# Notes on a nanobody against RimM

A tryptophan near the end of the target's chain gives this site its character: a broad, flat aromatic side chain beside a proline, a phenylalanine and several aliphatic residues. The target is a 16S rRNA-processing protein, RimM, from Gammaproteobacteria, which helps mature the small ribosomal subunit. The binder is a nanobody. Every structure and every outcome described here comes from a prediction model, not from a laboratory measurement.

Target sequence: MPQLEEGDYYWKDLMGCQVVTTEGYDLGKVVDMMETGSNDVLVIKANLKDAFGIKERLVPFLDGQVIKKVDLTTRSIEVDWDPGFLTTG

Starting binder sequence: DVQLVESGGGSVQAGGSLRLSCAASGRTSDIIIMAWFRQAPGKEREFVVAITPAGGSTSYADSVKGRFTISVDNAKDTVYLQMNSLKPEDTAVYYCAALTYDRRTGVLSDYWGLGTQVTVSS

Residues are numbered sequentially along each chain, not by an antibody scheme.

## The site and the starting contacts

The tryptophan is the target's Trp81. In the starting model, the binder's CDR3 residue Leu108 covers it along with Pro60 and Leu62, and Leu99 sits on Pro60 and Phe85. CDR2 lies over the target strand around Met34 and Glu35. CDR1 places Ile33 against Val41 and Leu58, while framework residues Phe47 and Trp112 add contacts with Leu58 and Leu86. This starting design is the first current lead.

## CDR2 over Met34

Step 1 makes two substitutions in CDR2, alanine 50 to serine and isoleucine 51 to valine. The variant is a poorer predicted binder, so the lead is unchanged. In the lead, Ala50 rests on the target's Met34 and Ile51 only grazes it. The variant's contacts are not placed reliably. Serine's added polarity may suit greasy Met34 less well, but the two changes are not separated.

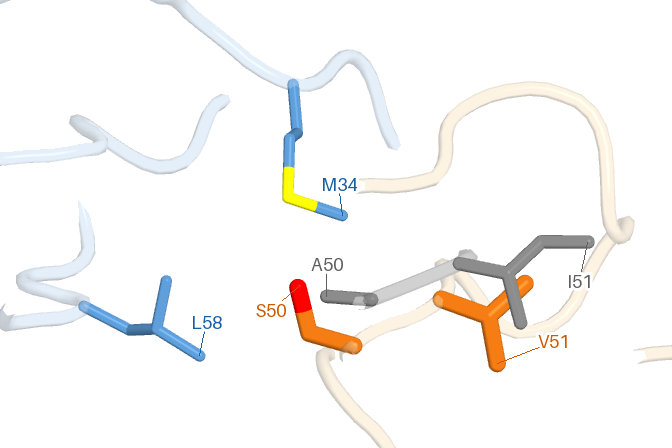
Alanine 50 to serine and isoleucine 51 to valine, with the old side chains gray, the new ones orange and target residues Met34 and Leu58 blue. The close-ups each come from a single predicted structure, whose polar contacts are dashed; a bond that most other predictions lack is treated as absent in the text.

Step 2 combines threonine 52 to tyrosine and serine 59 to asparagine in CDR2 with leucine 108 to tyrosine in CDR3. It is less likely to bind, by the model, and the lead stays. Thr52 had touched Met34, Glu35 and Thr36 and hydrogen-bonded to Glu35's backbone; Ser59 had hydrogen-bonded to Asp32; Leu108 had covered Pro60, Leu62 and Trp81. No replacement contact can be trusted. The larger side chains may not fit, though which one matters is unresolved.

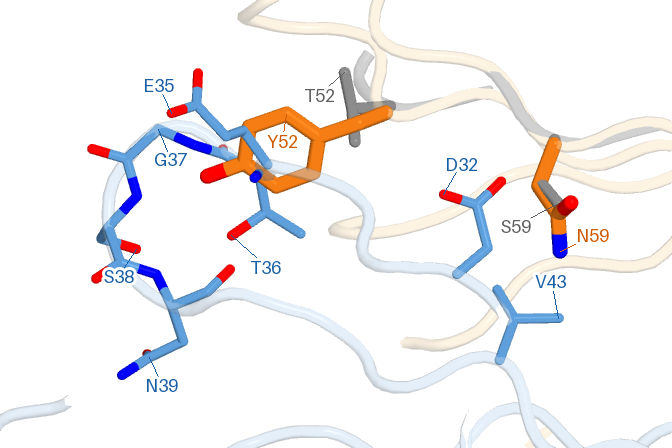
Threonine 52 to tyrosine and serine 59 to asparagine, laid onto the earlier design's pose, near target residues Asp32, Glu35, Thr36 and Val43.

## CDR3 beside Gln65

Step 3 changes one CDR3 residue, glycine 106 to lysine. The variant ranks level with the current lead in the predictions and is not carried forward. The binder's backbone at position 106 hydrogen-bonds to the target's Gln65 before and after. Because that bond does not use the side chain, it plausibly tolerates the exchange.

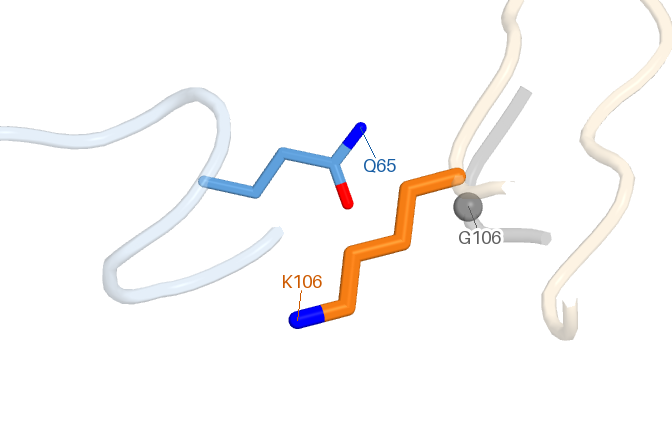
Glycine 106 to lysine, beside target residue Gln65.

Step 4 joins threonine 52 to tyrosine in CDR2 with tyrosine 101 to phenylalanine and leucine 108 to threonine in CDR3. This is expected to be a weaker binder, and the lead holds. Tyr101 had packed against Leu62 and Gln65 and hydrogen-bonded to Gln65; phenylalanine has no hydroxyl to offer there. Threonine 108 is also smaller and more polar than the leucine that covered Trp81. Either loss could contribute, as could tyrosine 52, but the variant's pose is too uncertain to say.

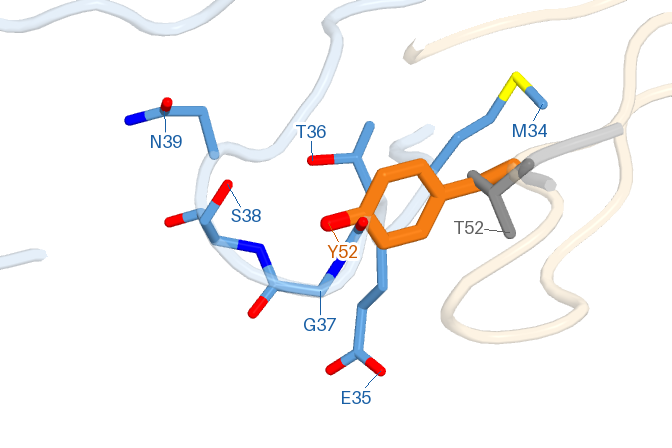
Threonine 52 to tyrosine, laid onto the earlier design's pose, near target residues Met34, Glu35, Thr36 and Asn39.

## Pro60 and the neighboring strands

Step 5 tests leucine 99 to phenylalanine in CDR3, alone. It ranks lower than the lead by the model and is dropped. Leu99 sits on the target's Pro60 and Phe85, and phenylalanine's contacts there are not predicted with confidence. Both side chains are nonpolar, so the likelier problem is the ring's size or shape.

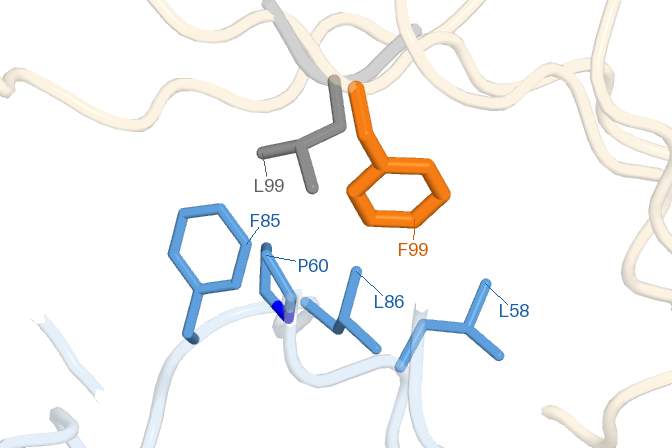
Leucine 99 to phenylalanine, near target residues Leu58, Pro60, Phe85 and Leu86.

Step 6 brings together isoleucine 33 to lysine in CDR1 and alanine 50 to glycine plus serine 57 to asparagine in CDR2. The result is predicted to bind worse, leaving the lead in place. Ile33 had packed on Val41 and Leu58, Ala50 on Met34, and Ser57 on Met34 and Glu35, with a hydrogen bond to Glu35's backbone. Lysine's charge is a plausible misfit against Val41 and Leu58, but the other two changes could also count.

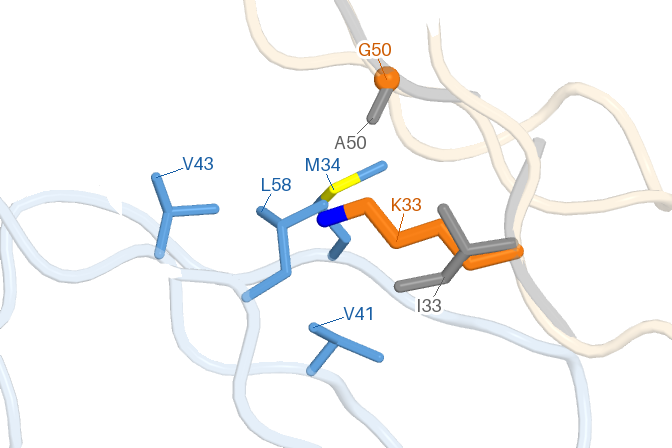
Isoleucine 33 to lysine and alanine 50 to glycine, laid onto the earlier design's pose, near target residues Met34, Val41, Val43 and Leu58.

Step 7 pairs alanine 50 to methionine with serine 59 to arginine, both in CDR2. By the model it is a poorer binder than the lead, which remains. Ala50 and Ser59 had both touched Met34, and Ser59 had hydrogen-bonded to Asp32. Arginine could in principle attract that acid, yet no dependable contact appears. Two much larger side chains arriving together may crowd the strand.

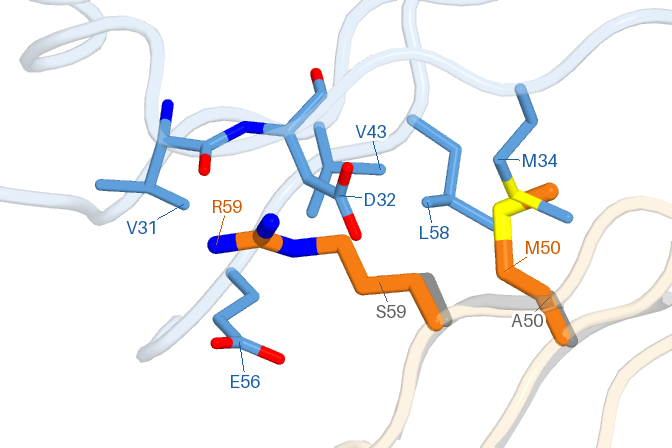
Serine 59 to arginine and alanine 50 to methionine, laid onto the earlier design's pose, near target residues Asp32, Met34, Glu56 and Leu58.

## CDR2 along Glu35 and Thr36

Step 8 substitutes isoleucine 51 to threonine and threonine 52 to phenylalanine in CDR2. The pair is less likely to bind, according to the model, and is set aside. Phenylalanine cannot make Thr52's hydrogen bond to the backbone of the target's Glu35, and its own contacts are unclear. That lost bond may matter, although threonine 51 changes a neighboring position too.

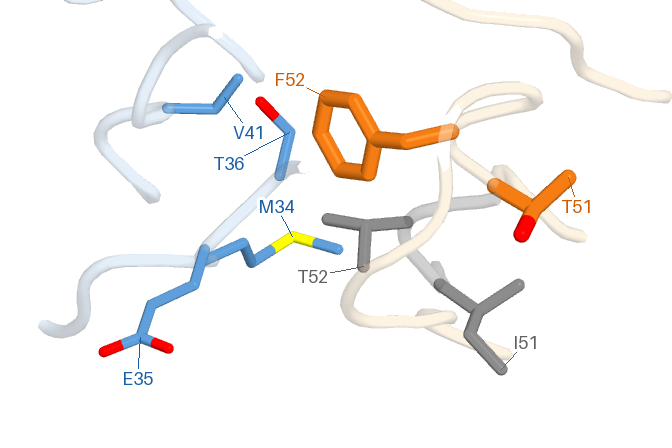
Threonine 52 to phenylalanine and isoleucine 51 to threonine, near target residues Met34, Glu35, Thr36 and Val41.

Step 9 makes serine 57 to tyrosine in CDR2, and leucine 108 to valine and serine 109 to tyrosine in CDR3. It is expected to be a weaker binder than the lead, which is kept. Ser57 had a snug place on Met34 and Glu35; Leu108 had covered Pro60, Leu62 and Trp81; Ser109 had made only slight contact with Phe85. Tyrosine 57 may be too bulky and valine 108 too short, but none of the new contacts is settled.

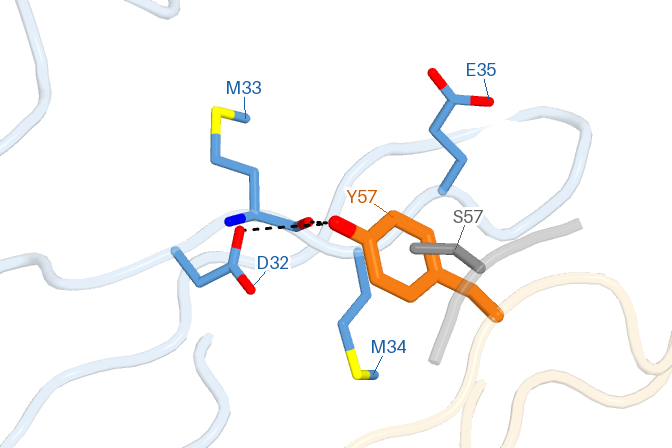
Serine 57 to tyrosine, near target residues Asp32, Met33, Met34 and Glu35.

Step 10 combines threonine 52 to leucine in CDR2 with tyrosine 101 to histidine in CDR3. The variant ranks far higher in the predictions and becomes the current lead, carrying both substitutions. Leu52 gives up the bond to Glu35 but packs on Met34, Thr36 and Val41. His101 keeps a hydrogen bond to Gln65 and contact with Leu62. Framework Phe37 gains Ile54 and Leu86, and Arg45 hydrogen-bonds to Thr88's backbone, while Ser59 loses its bond to Asp32 and Leu108 its contact with Pro60. Leucine's nonpolar fit probably helps, but the gain belongs to the pair.

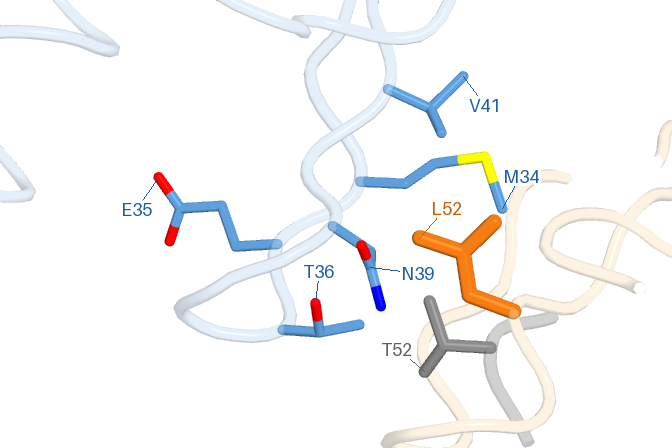
Threonine 52 to leucine, near target residues Met34, Glu35, Thr36, Asn39 and Val41.

## The small residues of CDR2

Step 11 changes serine 57 to arginine alone. It is predicted to bind much worse, so the lead with Leu52 and His101 stands. Ser57 rests on Met34 and hydrogen-bonds to Glu35's backbone; arginine's placement is unclear. A long, charged side chain appears unsuited to the space a small hydroxyl-bearing one fills.

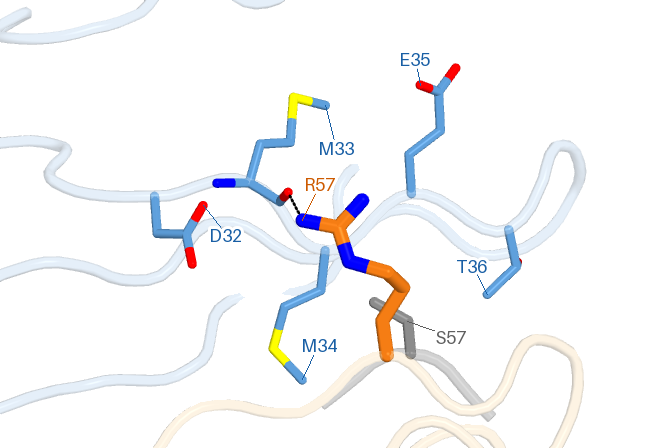
Serine 57 to arginine, near target residues Asp32, Met34, Glu35 and Thr36.

Step 12 places leucine 52 to phenylalanine beside glycine 55 to serine in CDR2. This variant ranks far lower by the model, and the lead is retained. Leu52's contacts with Met34, Thr36 and Val41 have no confident counterpart in phenylalanine, and Gly55 had only brushed Thr36. A rigid aromatic ring may fit less well than leucine, but the serine is not excluded as a cause.

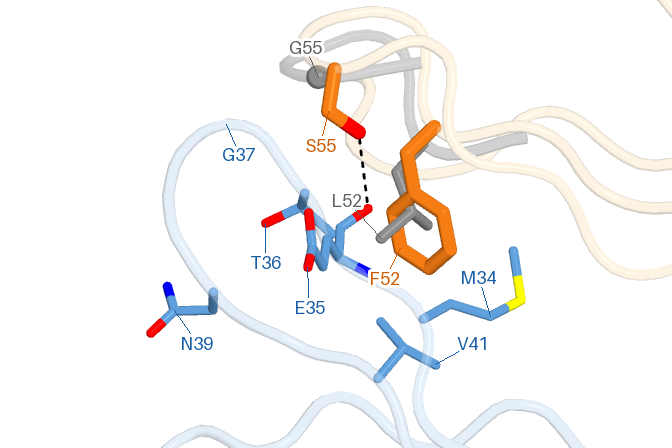
Leucine 52 to phenylalanine and glycine 55 to serine, near target residues Met34, Thr36, Asn39 and Val41.

## Position 59, between Asp32 and Val43

Step 13 makes serine 59 to tyrosine in CDR2, by itself. It is a better predicted binder and becomes the current lead, so Tyr59 joins Leu52 and His101. Serine had touched only Met34; tyrosine reaches Asp32, Met34 and Val43. Its larger aromatic surface likely explains the gain.

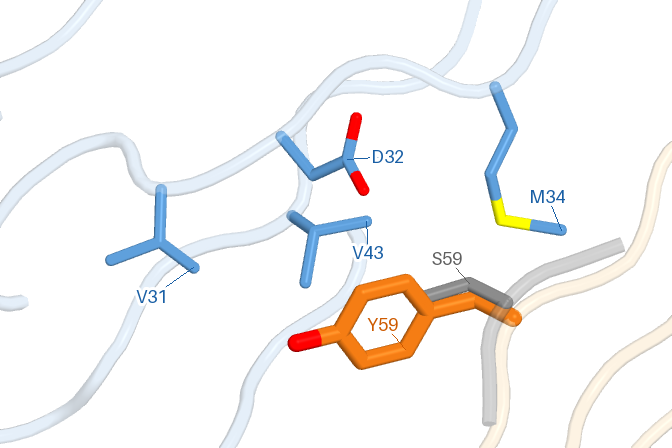
Serine 59 to tyrosine, near target residues Val31, Asp32, Met34 and Val43.

Step 14 unites isoleucine 32 to threonine in CDR1 with serine 57 to threonine and tyrosine 59 to arginine in CDR2. The trio is predicted to bind worse, and Tyr59 remains in the lead. Arg59 forms salt bridges with Asp32 and Glu56 and still touches Met34 and Val43. Thr57 keeps the bond to Glu35's backbone, Thr32 stays on Pro60, and Leu99 gains Phe85 and Leu86. Yet Phe47 loses Glu56 and Leu58. Added charge may not repay lost nonpolar contact, though the contacts do not settle the matter.

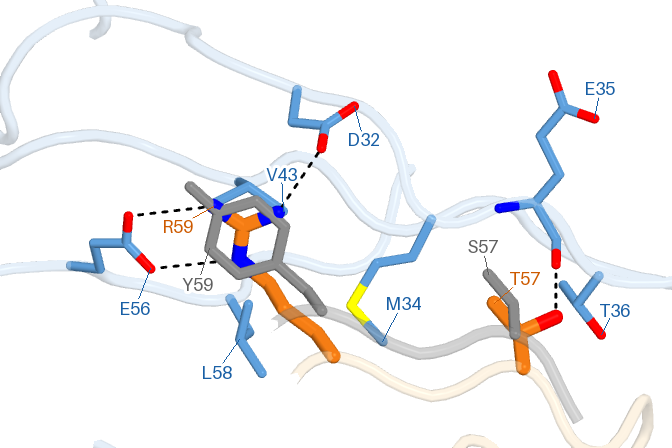
Tyrosine 59 to arginine and serine 57 to threonine, near target residues Asp32, Met34, Glu35 and Glu56.

## Leu52 and His101 together

Step 15 exchanges leucine 52 to isoleucine in CDR2 and histidine 101 to phenylalanine in CDR3. It is much less likely to bind, by the model, and neither change is kept. Ile52 holds leucine's contacts and adds Asn39; Phe101 packs on Leu62 and Gln65 but lacks histidine's hydrogen bond to Gln65. Phe37 also loses Ile54, and Glu44 loses Gly53. The missing polar contact may contribute, but these modest shifts do not fully explain so large a drop.

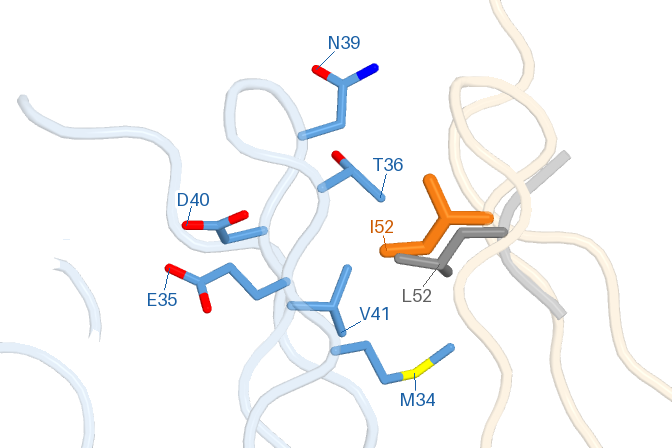
Leucine 52 to isoleucine, near target residues Met34, Thr36, Asn39 and Val41.

## CDR3 over Trp81

Step 16 sets alanine 50 to glycine and alanine 54 to serine in CDR2 alongside leucine 108 to phenylalanine in CDR3. The variant is expected to be a stronger binder and becomes the current lead with all three substitutions. Leu108 had packed only on Trp81; Phe108 covers Pro60, Val66, Trp81 and Phe85. Leu99 gains Phe85 and Leu86, while His101 loses Leu62. Gly50 touches Met34 and Leu58 as lightly as alanine did, and Ser54 just meets Thr36. The broader aromatic surface at 108 is the likeliest source of the gain, though it is not isolated.

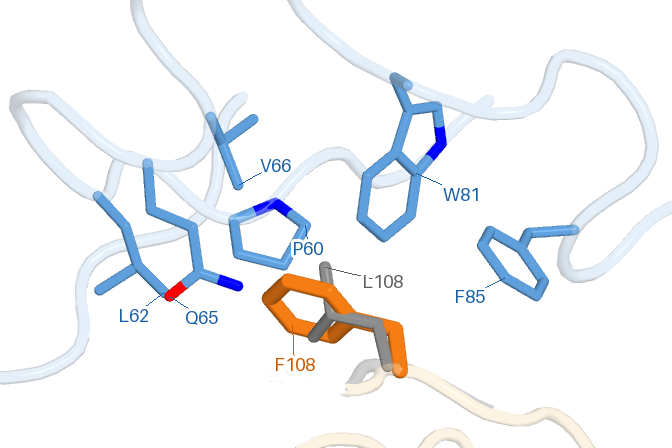
Leucine 108 to phenylalanine, near target residues Pro60, Val66, Trp81 and Phe85.

## The overall best

The best design is the variant from step 16, predicted to bind far better than the start. It carries Gly50, Leu52, Ser54, Tyr59, His101 and Phe108.

Final binder sequence: DVQLVESGGGSVQAGGSLRLSCAASGRTSDIIIMAWFRQAPGKEREFVVGILPSGGSTYYADSVKGRFTISVDNAKDTVYLQMNSLKPEDTAVYYCAALTHDRRTGVFSDYWGLGTQVTVSS

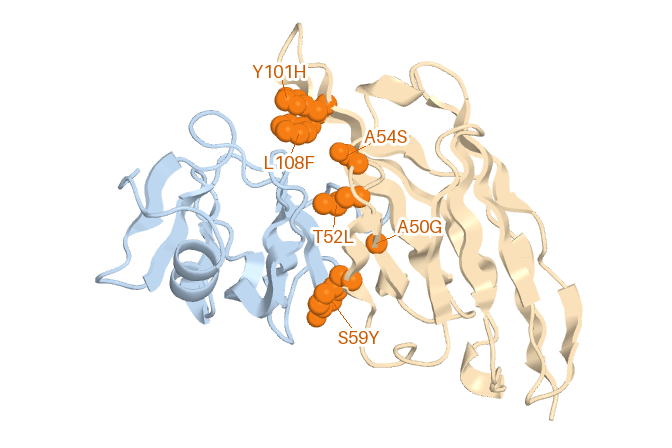
The whole final complex, with the target pale blue, the binder pale orange and the side chains that differ from the start shown as orange spheres.

## What this target wants from a binder

The predictions favor a largely nonpolar interface with a few well-placed polar contacts. Around Trp81, Pro60 and Phe85, they favor phenylalanine at 108 and leucine at 99. Phenylalanine at 99 ranks lower on its own, so a larger ring is not welcome everywhere. Tyrosine, threonine and valine at 108 appear only in poorer combinations, which makes them doubtful rather than excluded.

Over Met34, Thr36 and Val41, leucine at 52 is the favored choice, although it arrived with His101. Tyrosine and phenylalanine at 52 fall short each time, always with companions, and isoleucine does so alongside Phe101. Tyrosine at 59 has the clearest support, having been tested alone; asparagine and arginine there appear only in poorer combinations.

Position 57 favors a small side chain that can hydrogen-bond to Glu35's backbone. Serine does this, and arginine is strongly disfavored. Ile33 should stay nonpolar against Val41, Leu58 and Leu86, though lysine was tried there only in company. At Gln65, the backbone of residue 106 supplies a contact that survives a change of side chain. Histidine at 101 belongs to the best design, but its separate value is unproven, and it makes no confident contact in the final model.

The main things to avoid are bulk or charge at 57, a larger ring at 99, and trading nonpolar cover for charge without a clear return.